Mutating a nanobody against a GPW/gp25 family protein

The target was a GPW/gp25 family protein from Piscirickettsiaceae, possibly a single domain of it. Its site comprised a helical face, mixing charged and hydrophobic side chains, and a neighbouring strand. The binder was a 123-residue nanobody (VHH). All structures and outcomes here were computed, and none was measured in a laboratory.

Target sequence: MNRTTGKVLSGIDHLRQRIADVLTTPMGTRVMRRDYGSRVFELIDNPMNERFKVEITMAVYEAFKSPVNGLYDLTLISVSVTANTSGQSFIDIEGKYVPTGEMLKLEQIAL

Starting nanobody: QVQLQESGGGLVQPGGSLRLSCAASGDTFSIYLMGWYRQAPGHQRELVAVKIGDGVSKYTESVKGRFTISRDNARKMVYLQMNSLKPEDTAVYYCNALDEENRNFLREENLYWGQGTQVTVSS

A model of the two together, with the target as the first chain:
Amino acid sequence: MNRTTGKVLSGIDHLRQRIADVLTTPMGTRVMRRDYGSRVFELIDNPMNERFKVEITMAVYEAFKSPVNGLYDLTLISVSVTANTSGQSFIDIEGKYVPTGEMLKLEQIAL
Amino acid sequence: QVQLQESGGGLVQPGGSLRLSCAASGDTFSIYLMGWYRQAPGHQRELVAVKIGDGVSKYTESVKGRFTISRDNARKMVYLQMNSLKPEDTAVYYCNALDEENRNFLREENLYWGQGTQVTVSS
């Protein structure tokens, strides 16, 4: 929340930012939280075939299961991974938003 | 240490449905992922669907919206519900599993495999 501007990030926008932070933070890079992050960013340099997409999906699942990452307000249901023509990778996440019980699609989370 | 047995294959008309089942036996307490591959004559085995842990599913694009993978951990079963079947879905379908201690999907030697069940879609 930015108190000086009077704007409050919505719960979903804040969740999206936290997910992106976890997925783009290699584990072991924070002194006080060495288990924070994921192995996702280490995988995205590989060719984006179906087997690597499963491995990335496993890495996202592992990141959501790790308590240190604090992603408890979304119950993960599915993950899709794509890349654009410039090689930039994105994920789409579908899950259940725990505070409301509603299904959410969080699209085009940049890696 | 893990044995996989498929069932439910058969001959079906285009637009029809089949449900494949795979029973796991042996040391099944540590299964991390279960899934399905298929192989058509003259083709490499290709991924169809996987179920990771307690809820995450991934499908290859050609089956999204038509196939549903589900898992019954109590019965050590994985299922593949196949709807709106097309001739292109004709293949031998193999069940697979990945152990918790060997969670590297990129290495085929880490996967347990069933013997396969034939699915034929033809008018």
């Amino acid at each position: 929340m930015n108190r000086t501007t009077g704007k409050v990030l919505s719960g979903i926008d804040h969740l999206r930012q936290r997910i992106a932070d976890v997925l783009t933070t290699p584990m072991g890079t924070r002194v006080m939280r060495r288990d924070y992050g994921s192995r996702v960013f280490e995988l995205i340099d590989n060719p984006m075939n179906e087997r690597f997409k499963v491995e990335i999906t496993m890495a996202v699942y592992e990141a959501f299961k790790s308590p240190v990452n604090g992603l408890y307000d979304l119950t993960l249901i599915s993950v899709s991974v794509t890349a654009n023509t410039s090689g930039q990778s994105f994920i789409d996440i579908e899950g259940k938003y725990v505070p409301t019980g509603e299904m959410l699609k969080l699209e085009q989370i940049a890696l | 240490q893990v044995q996989l047995q498929e069932s439910g294959g058969g001959l079906v008309q285009p637009g029809g449905s089949l449900r494949l089942s795979c029973a796991a036996s042996g040391d099944t307490f540590s299964i991390y992922l279960m899934g399905w591959y298929r192989q058509a004559p003259g083709h490499q085995r290709e991924l169809v669907a996987v179920k990771i842990g307690d809820g995450v599913s991934k499908y290859t694009e050609s089956v999204k919206g038509r196939f549903t993978i589900s898992r019954d951990n109590a019965r050590k079963m994985v299922y593949l519900q196949m709807n709106s079947l097309k001739p292109e879905d004709t293949a031998v379908y193999y069940c697979n599993a990945l152990d918790e201690e060997n969670r590297n999907f990129l290495r085929e030697e880490n996967l347990y495999w069933g013997q396969g069940t034939q699915v034929t879609v033809s008018s």

Numbering ran sequentially along each chain, without an antibody numbering scheme. A script chose the mutations, applying each to the parent sequence, meaning the best design up to that step.

Step 1. Val56Leu changed a CDR2 residue that rested against target Tyr61 and Leu76. The mutation was predicted neither to help nor to hurt binding, and the parent was kept. Leucine also reached target Thr57 and Ile77, but the main-chain hydrogen bond between binder Ser57 and target Ile77 disappeared. The gains and the loss may have cancelled.

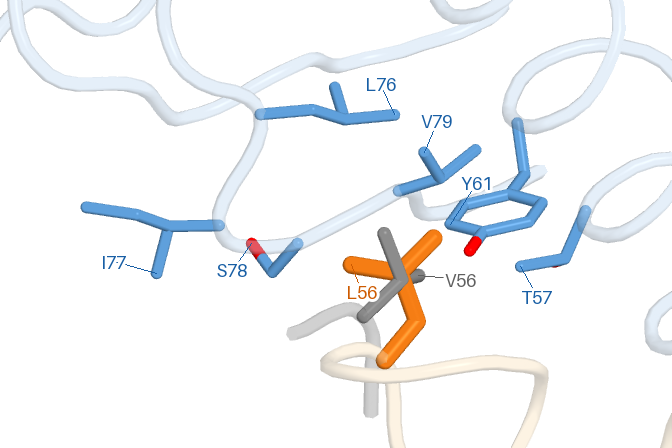
Val56Leu beside target Thr57, Tyr61 and Leu76 to Val79, with the old side chain gray, the new one orange and target residues blue. The close-ups each come from a single predicted structure, whose polar contacts are dashed; a bond that most other predictions lack is treated as absent in the text.

Step 2. Asn104Gln + Phe105Arg altered CDR3. Asn104 had only grazed target Glu55, while Phe105 lay against target Val54 and hydrogen-bonded through its backbone to target Arg51 and Glu55. The variant performed better than the parent in the prediction and became the parent sequence. Gln104 made a backbone hydrogen bond to target Arg39, and Arg105 formed a salt bridge with target Glu55, despite lying near the like charge of target Arg51. Either new interaction could have helped, since the mutations were not tried separately.

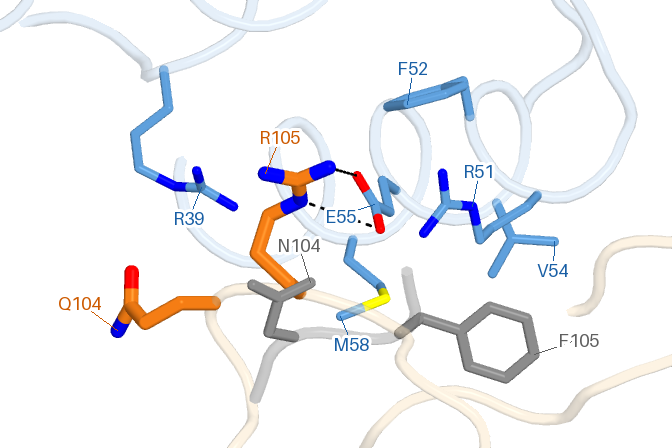
Asn104Gln + Phe105Arg with target Arg39, Arg51, Phe52, Val54, Glu55 and Met58.

Step 3. Ile52Val shortened a CDR2 side chain that sat on target Thr57, Met58 and Tyr61. The variant was expected to bind about as tightly as the parent, which stayed in place. Valine lost target Thr57 but held Met58 and Tyr61, suggesting that a smaller branched side chain still covered the important part of this patch.

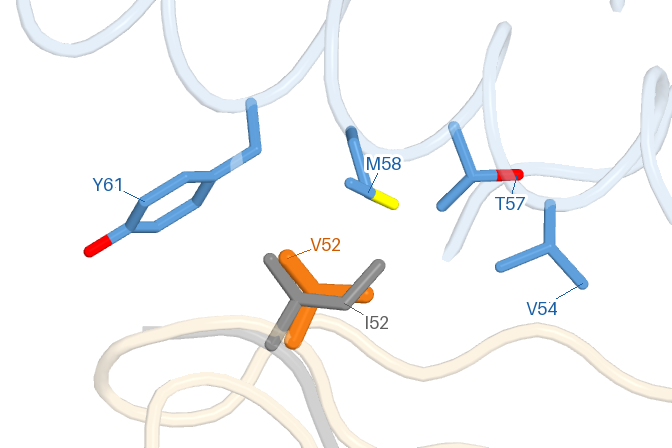
Ile52Val with target Val54, Thr57, Met58 and Tyr61.

Step 4. Asp54Tyr replaced a CDR2 residue whose backbone hydrogen-bonded to target Tyr61. This gave a predicted binder equivalent to the parent, and it was not carried forward. The new tyrosine merely brushed target Tyr61. The lost hydrogen bond apparently mattered little, and the ring found no substantial packing.

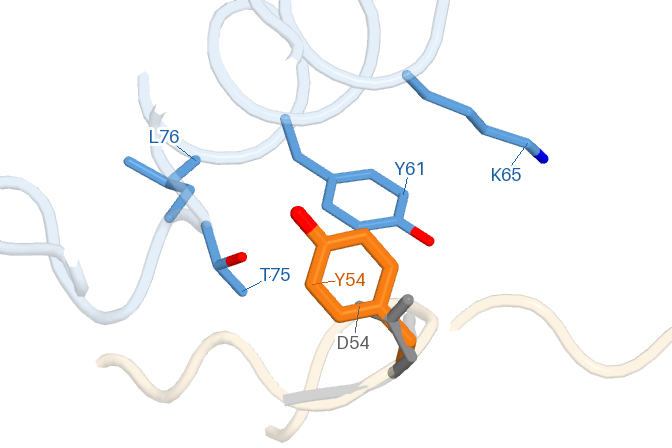
Asp54Tyr with target Tyr61, Lys65, Thr75 and Leu76.

Step 5. Val50Thr put a hydroxyl in place of a methyl group in CDR2, where the valine packed against target Val54. Modelled binding moved downward, and the parent was retained. Threonine hardly reached target Val54. Because valine and threonine are similar in shape, the likely cost was added polarity at a hydrophobic contact.

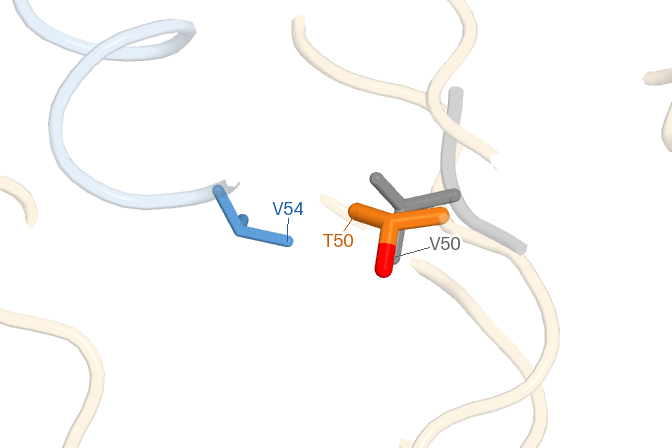
Val50Thr with target Val54.

Step 6. Val56His returned to the binder valine lying on target Tyr61 and Leu76. The computed complex seemed more loosely bound, so the mutation was dropped. Histidine kept both contacts, touched target Ile77 and hydrogen-bonded to its backbone. However, binder Lys58 lost its packing against target Lys53, and binder Glu61 came near the like-charged target Glu50. The polar ring may have unsettled the surrounding fit by more than its hydrogen bond repaid.

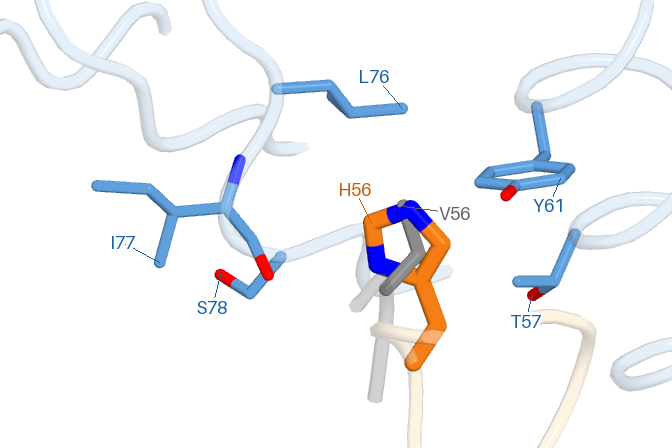
Val56His with target Thr57, Tyr61, Leu76, Ile77 and Ser78.

Step 7. Arg103Lys exchanged the CDR3 residue that formed a salt bridge with target Glu62. The mutation had no clear effect on predicted binding, and the parent remained. Lysine preserved the salt bridge and also packed against that glutamate, which suggested that either positive side chain could serve.

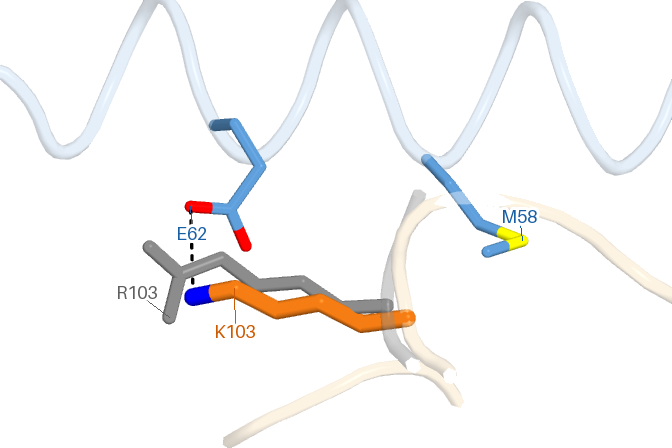
Arg103Lys with target Met58 and Glu62.

Step 8. Tyr32Lys removed a CDR1 ring that lay against target Met58, Tyr61 and Glu62 and hydrogen-bonded to the last. In the model, this variant performed far worse than the parent and was discarded. No reliable binding arrangement emerged, so new contacts could not be assigned. Lysine could in principle pair with glutamate, but it presumably could not replace the broad packing surface of the ring.

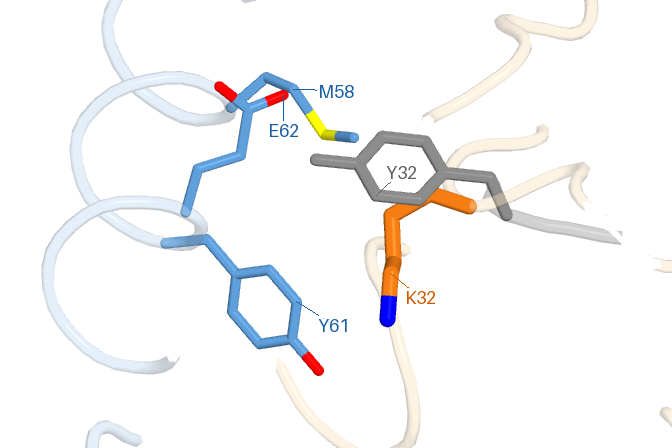
Tyr32Lys with target Met58, Tyr61 and Glu62.

Step 9. Arg105Asn changed the CDR3 residue that packed and formed a salt bridge with target Glu55 while sitting near target Arg51. The variant was expected to bind more weakly than the parent and was not kept. Asparagine made only a glancing contact with target Met58. The reach and charge pairing of arginine probably outweighed any repulsion from target Arg51, although this comparison could not apportion the gain in step 2.

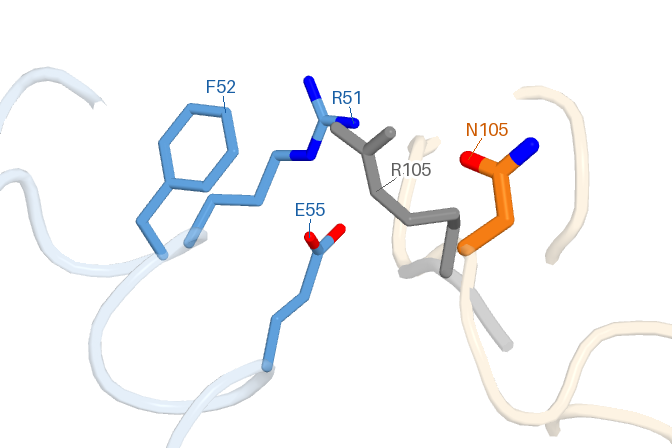
Arg105Asn with target Arg51, Phe52 and Glu55.

Step 10. Arg103Leu put a hydrocarbon side chain at the binder position paired with target Glu62. It produced a much poorer predicted binder, and the parent stood. The model could not place the nanobody with confidence. Since lysine had been tolerated here, losing the positive charge opposite the glutamate was the likeliest cause.

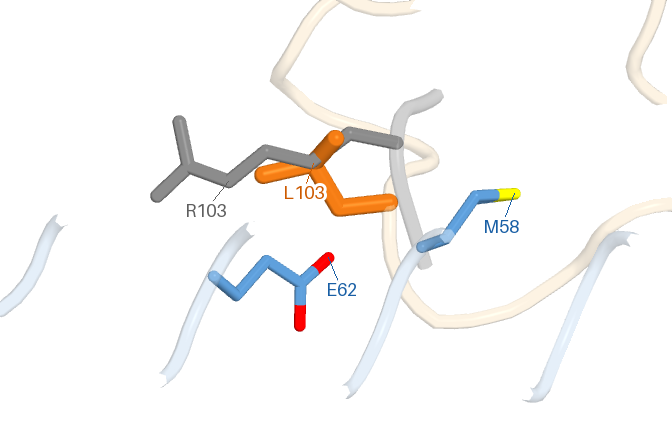
Arg103Leu with target Met58 and Glu62.

Step 11. Tyr32Ser placed a small hydroxyl side chain where the binder tyrosine met target Met58, Tyr61 and Glu62. Computed binding fell sharply, and the mutation was set aside. Serine had no consistent contact with the target, and the nanobody shifted position. Together with step 8, this suggested that the ring anchored the interface and carried its hydroxyl within reach of target Glu62.

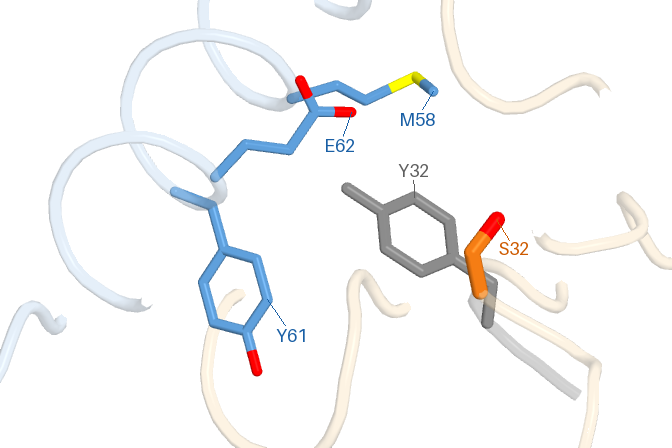
Tyr32Ser with target Met58, Tyr61 and Glu62.

Step 12. Val50Pro + Asp54Tyr combined CDR2 mutations at the valine touching target Val54 and the aspartate bonded to target Tyr61. The predicted complex seemed far more loosely bound, leaving the parent unchanged. No dependable docked structure was obtained. Asp54Tyr alone had been neutral, so suspicion fell on the proline or on the combination. Proline lacks a backbone amide hydrogen and may have distorted the binder strand leading into the loop.

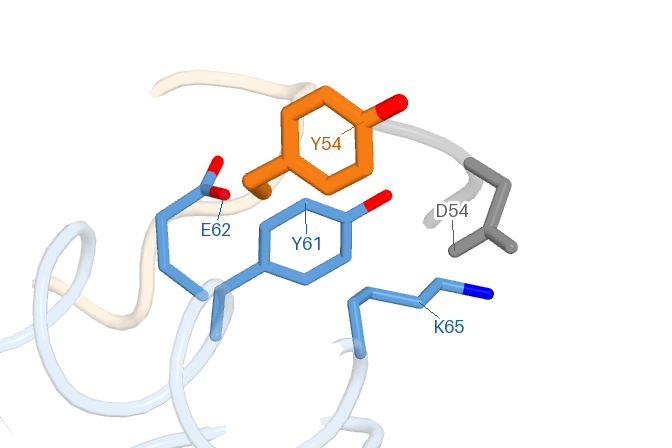
Asp54Tyr in the double variant, laid onto the parent's pose, with target Tyr61, Glu62 and Lys65.

Step 13. Ile52Ala trimmed the binder side chain covering target Thr57, Met58 and Tyr61 to a methyl group. This hurt predicted binding severely and was not adopted. The position of the nanobody on the target became uncertain. Valine had sufficed, so alanine probably fell below the bulk needed to fill this hydrophobic patch.

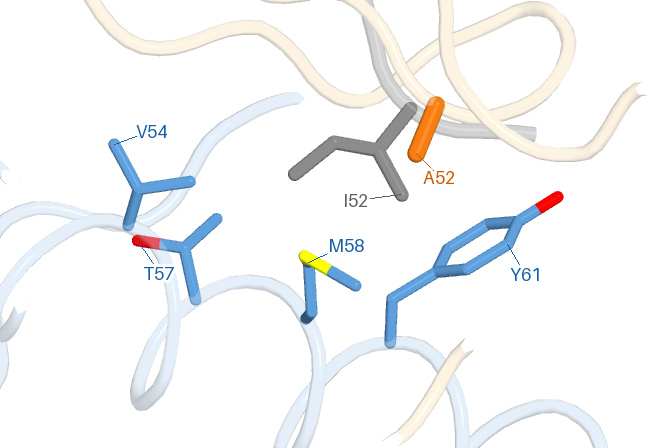
Ile52Ala with target Val54, Thr57, Met58 and Tyr61.

Step 14. Val56Pro again changed the CDR2 residue resting on target Tyr61 and Leu76. The variant was predicted to outperform the parent and became the parent sequence. Proline kept both contacts and added target Thr57, while binder Lys58 hydrogen-bonded to the backbone of target Val79. Leucine had made those same additions without benefit, so they did not explain the result. The compact, nonpolar ring may have steadied the loop while preserving the main-chain pairing that leucine lost.

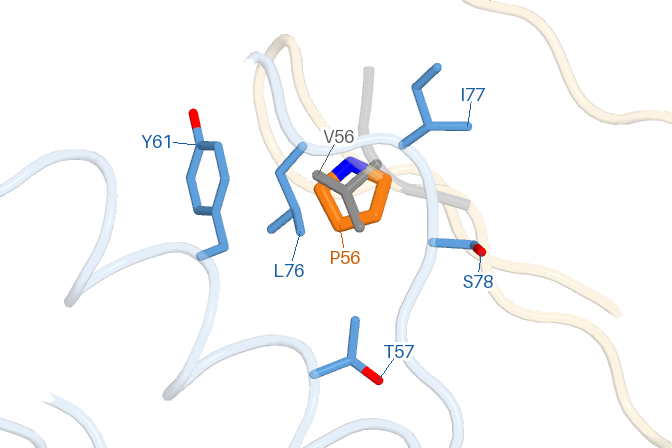
Val56Pro with target Thr57, Tyr61, Leu76, Ile77 and Ser78.

Step 15. Lys58Leu replaced a CDR2 lysine that lay along target Lys53 and Val54 and hydrogen-bonded to the backbone of target Val79. The variant was expected to bind more tightly and became the parent sequence. Leucine retained the packing without the hydrogen bond. Binder Leu47 gained a backbone hydrogen bond to target Glu50 and binder Pro56 reached target Ser78, though a salt bridge from binder Asp54 to target Lys65 was lost. A neutral, hydrophobic side chain plausibly suited target Val54 and avoided placing a positive charge beside target Lys53.

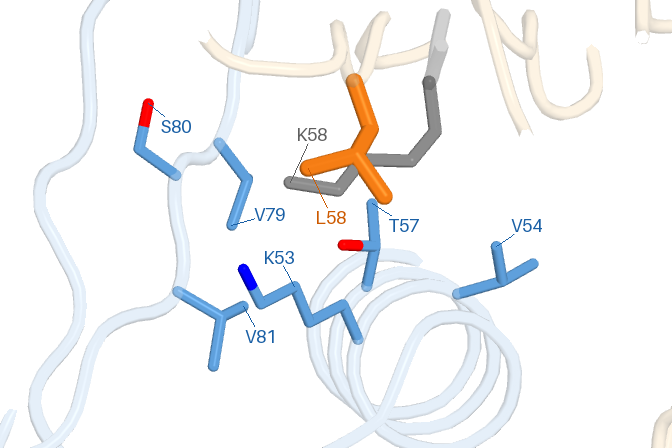
Lys58Leu with target Lys53, Val54, Thr57, Val79, Ser80 and Val81.

Step 16. Pro56Asn replaced the binder proline, by then nestled among target Thr57, Tyr61, Leu76, Ser78 and Val79. It made the nanobody a far poorer predicted binder, and the proline was kept. Asparagine held only target Thr57 and Ser78, giving up the more hydrophobic partners, and binder Asp54 lost its hydrogen bond to target Tyr61. As with histidine, a polar side chain appeared ill suited here, and the loop may also have become more flexible.

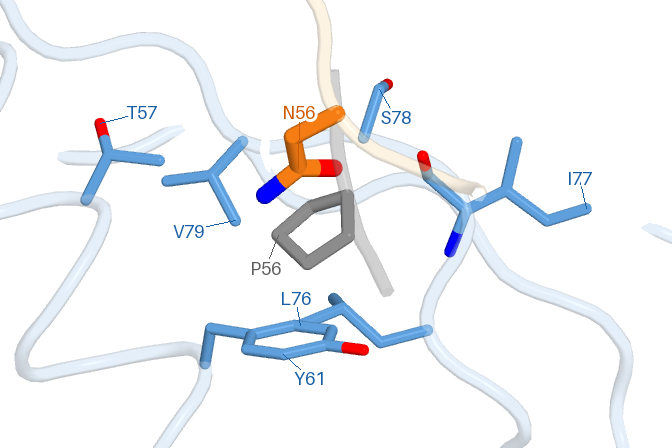
Pro56Asn with target Thr57, Tyr61 and Leu76 to Val79.

The best design overall came from step 15 and carried Val56Pro + Lys58Leu + Asn104Gln + Phe105Arg. Its predicted binding was far better than that of the starting nanobody, and its interface was modelled with confidence.

Final nanobody: QVQLQESGGGLVQPGGSLRLSCAASGDTFSIYLMGWYRQAPGHQRELVAVKIGDGPSLYTESVKGRFTISRDNARKMVYLQMNSLKPEDTAVYYCNALDEENRQRLREENLYWGQGTQVTVSS

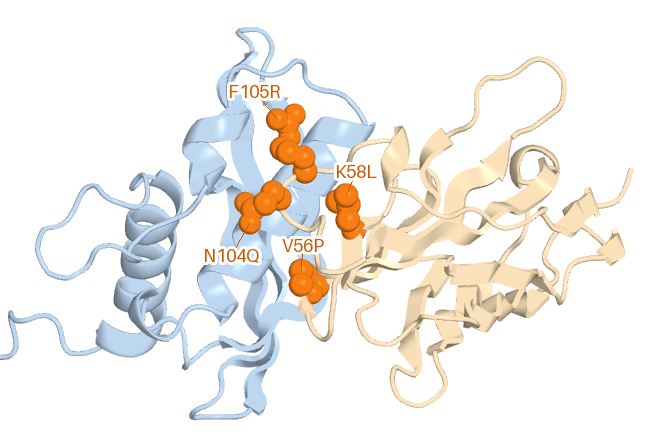
The whole final complex, with the target pale blue, the binder pale orange and the side chains that differ from the start as orange spheres.

Against this target, the predictions favored a hydrophobic centre bordered by matched charges. Binder Tyr32 and a branched nonpolar residue at 52, isoleucine or valine, covered target Met58 and Tyr61, while binder Val50 and Leu58 met target Val54. Proline was the best residue tried at binder position 56, between the target helix and strand, beside the main-chain pairing of binder Ser57 with target Ile77 and Val79. In CDR3, the model preferred arginine or lysine at 103 opposite target Glu62, and arginine at 105 opposite target Glu55. Binder Gln104 contacted target Arg39, although its own contribution was never isolated, and binder position 54 tolerated tyrosine.

The predictions argued against replacing the binder's Tyr32 ring with lysine or serine, shrinking 52 to alanine, putting polar residues at 50 or 56, or removing the positive charge at 103 or 105. Proline was probably also best avoided at 50.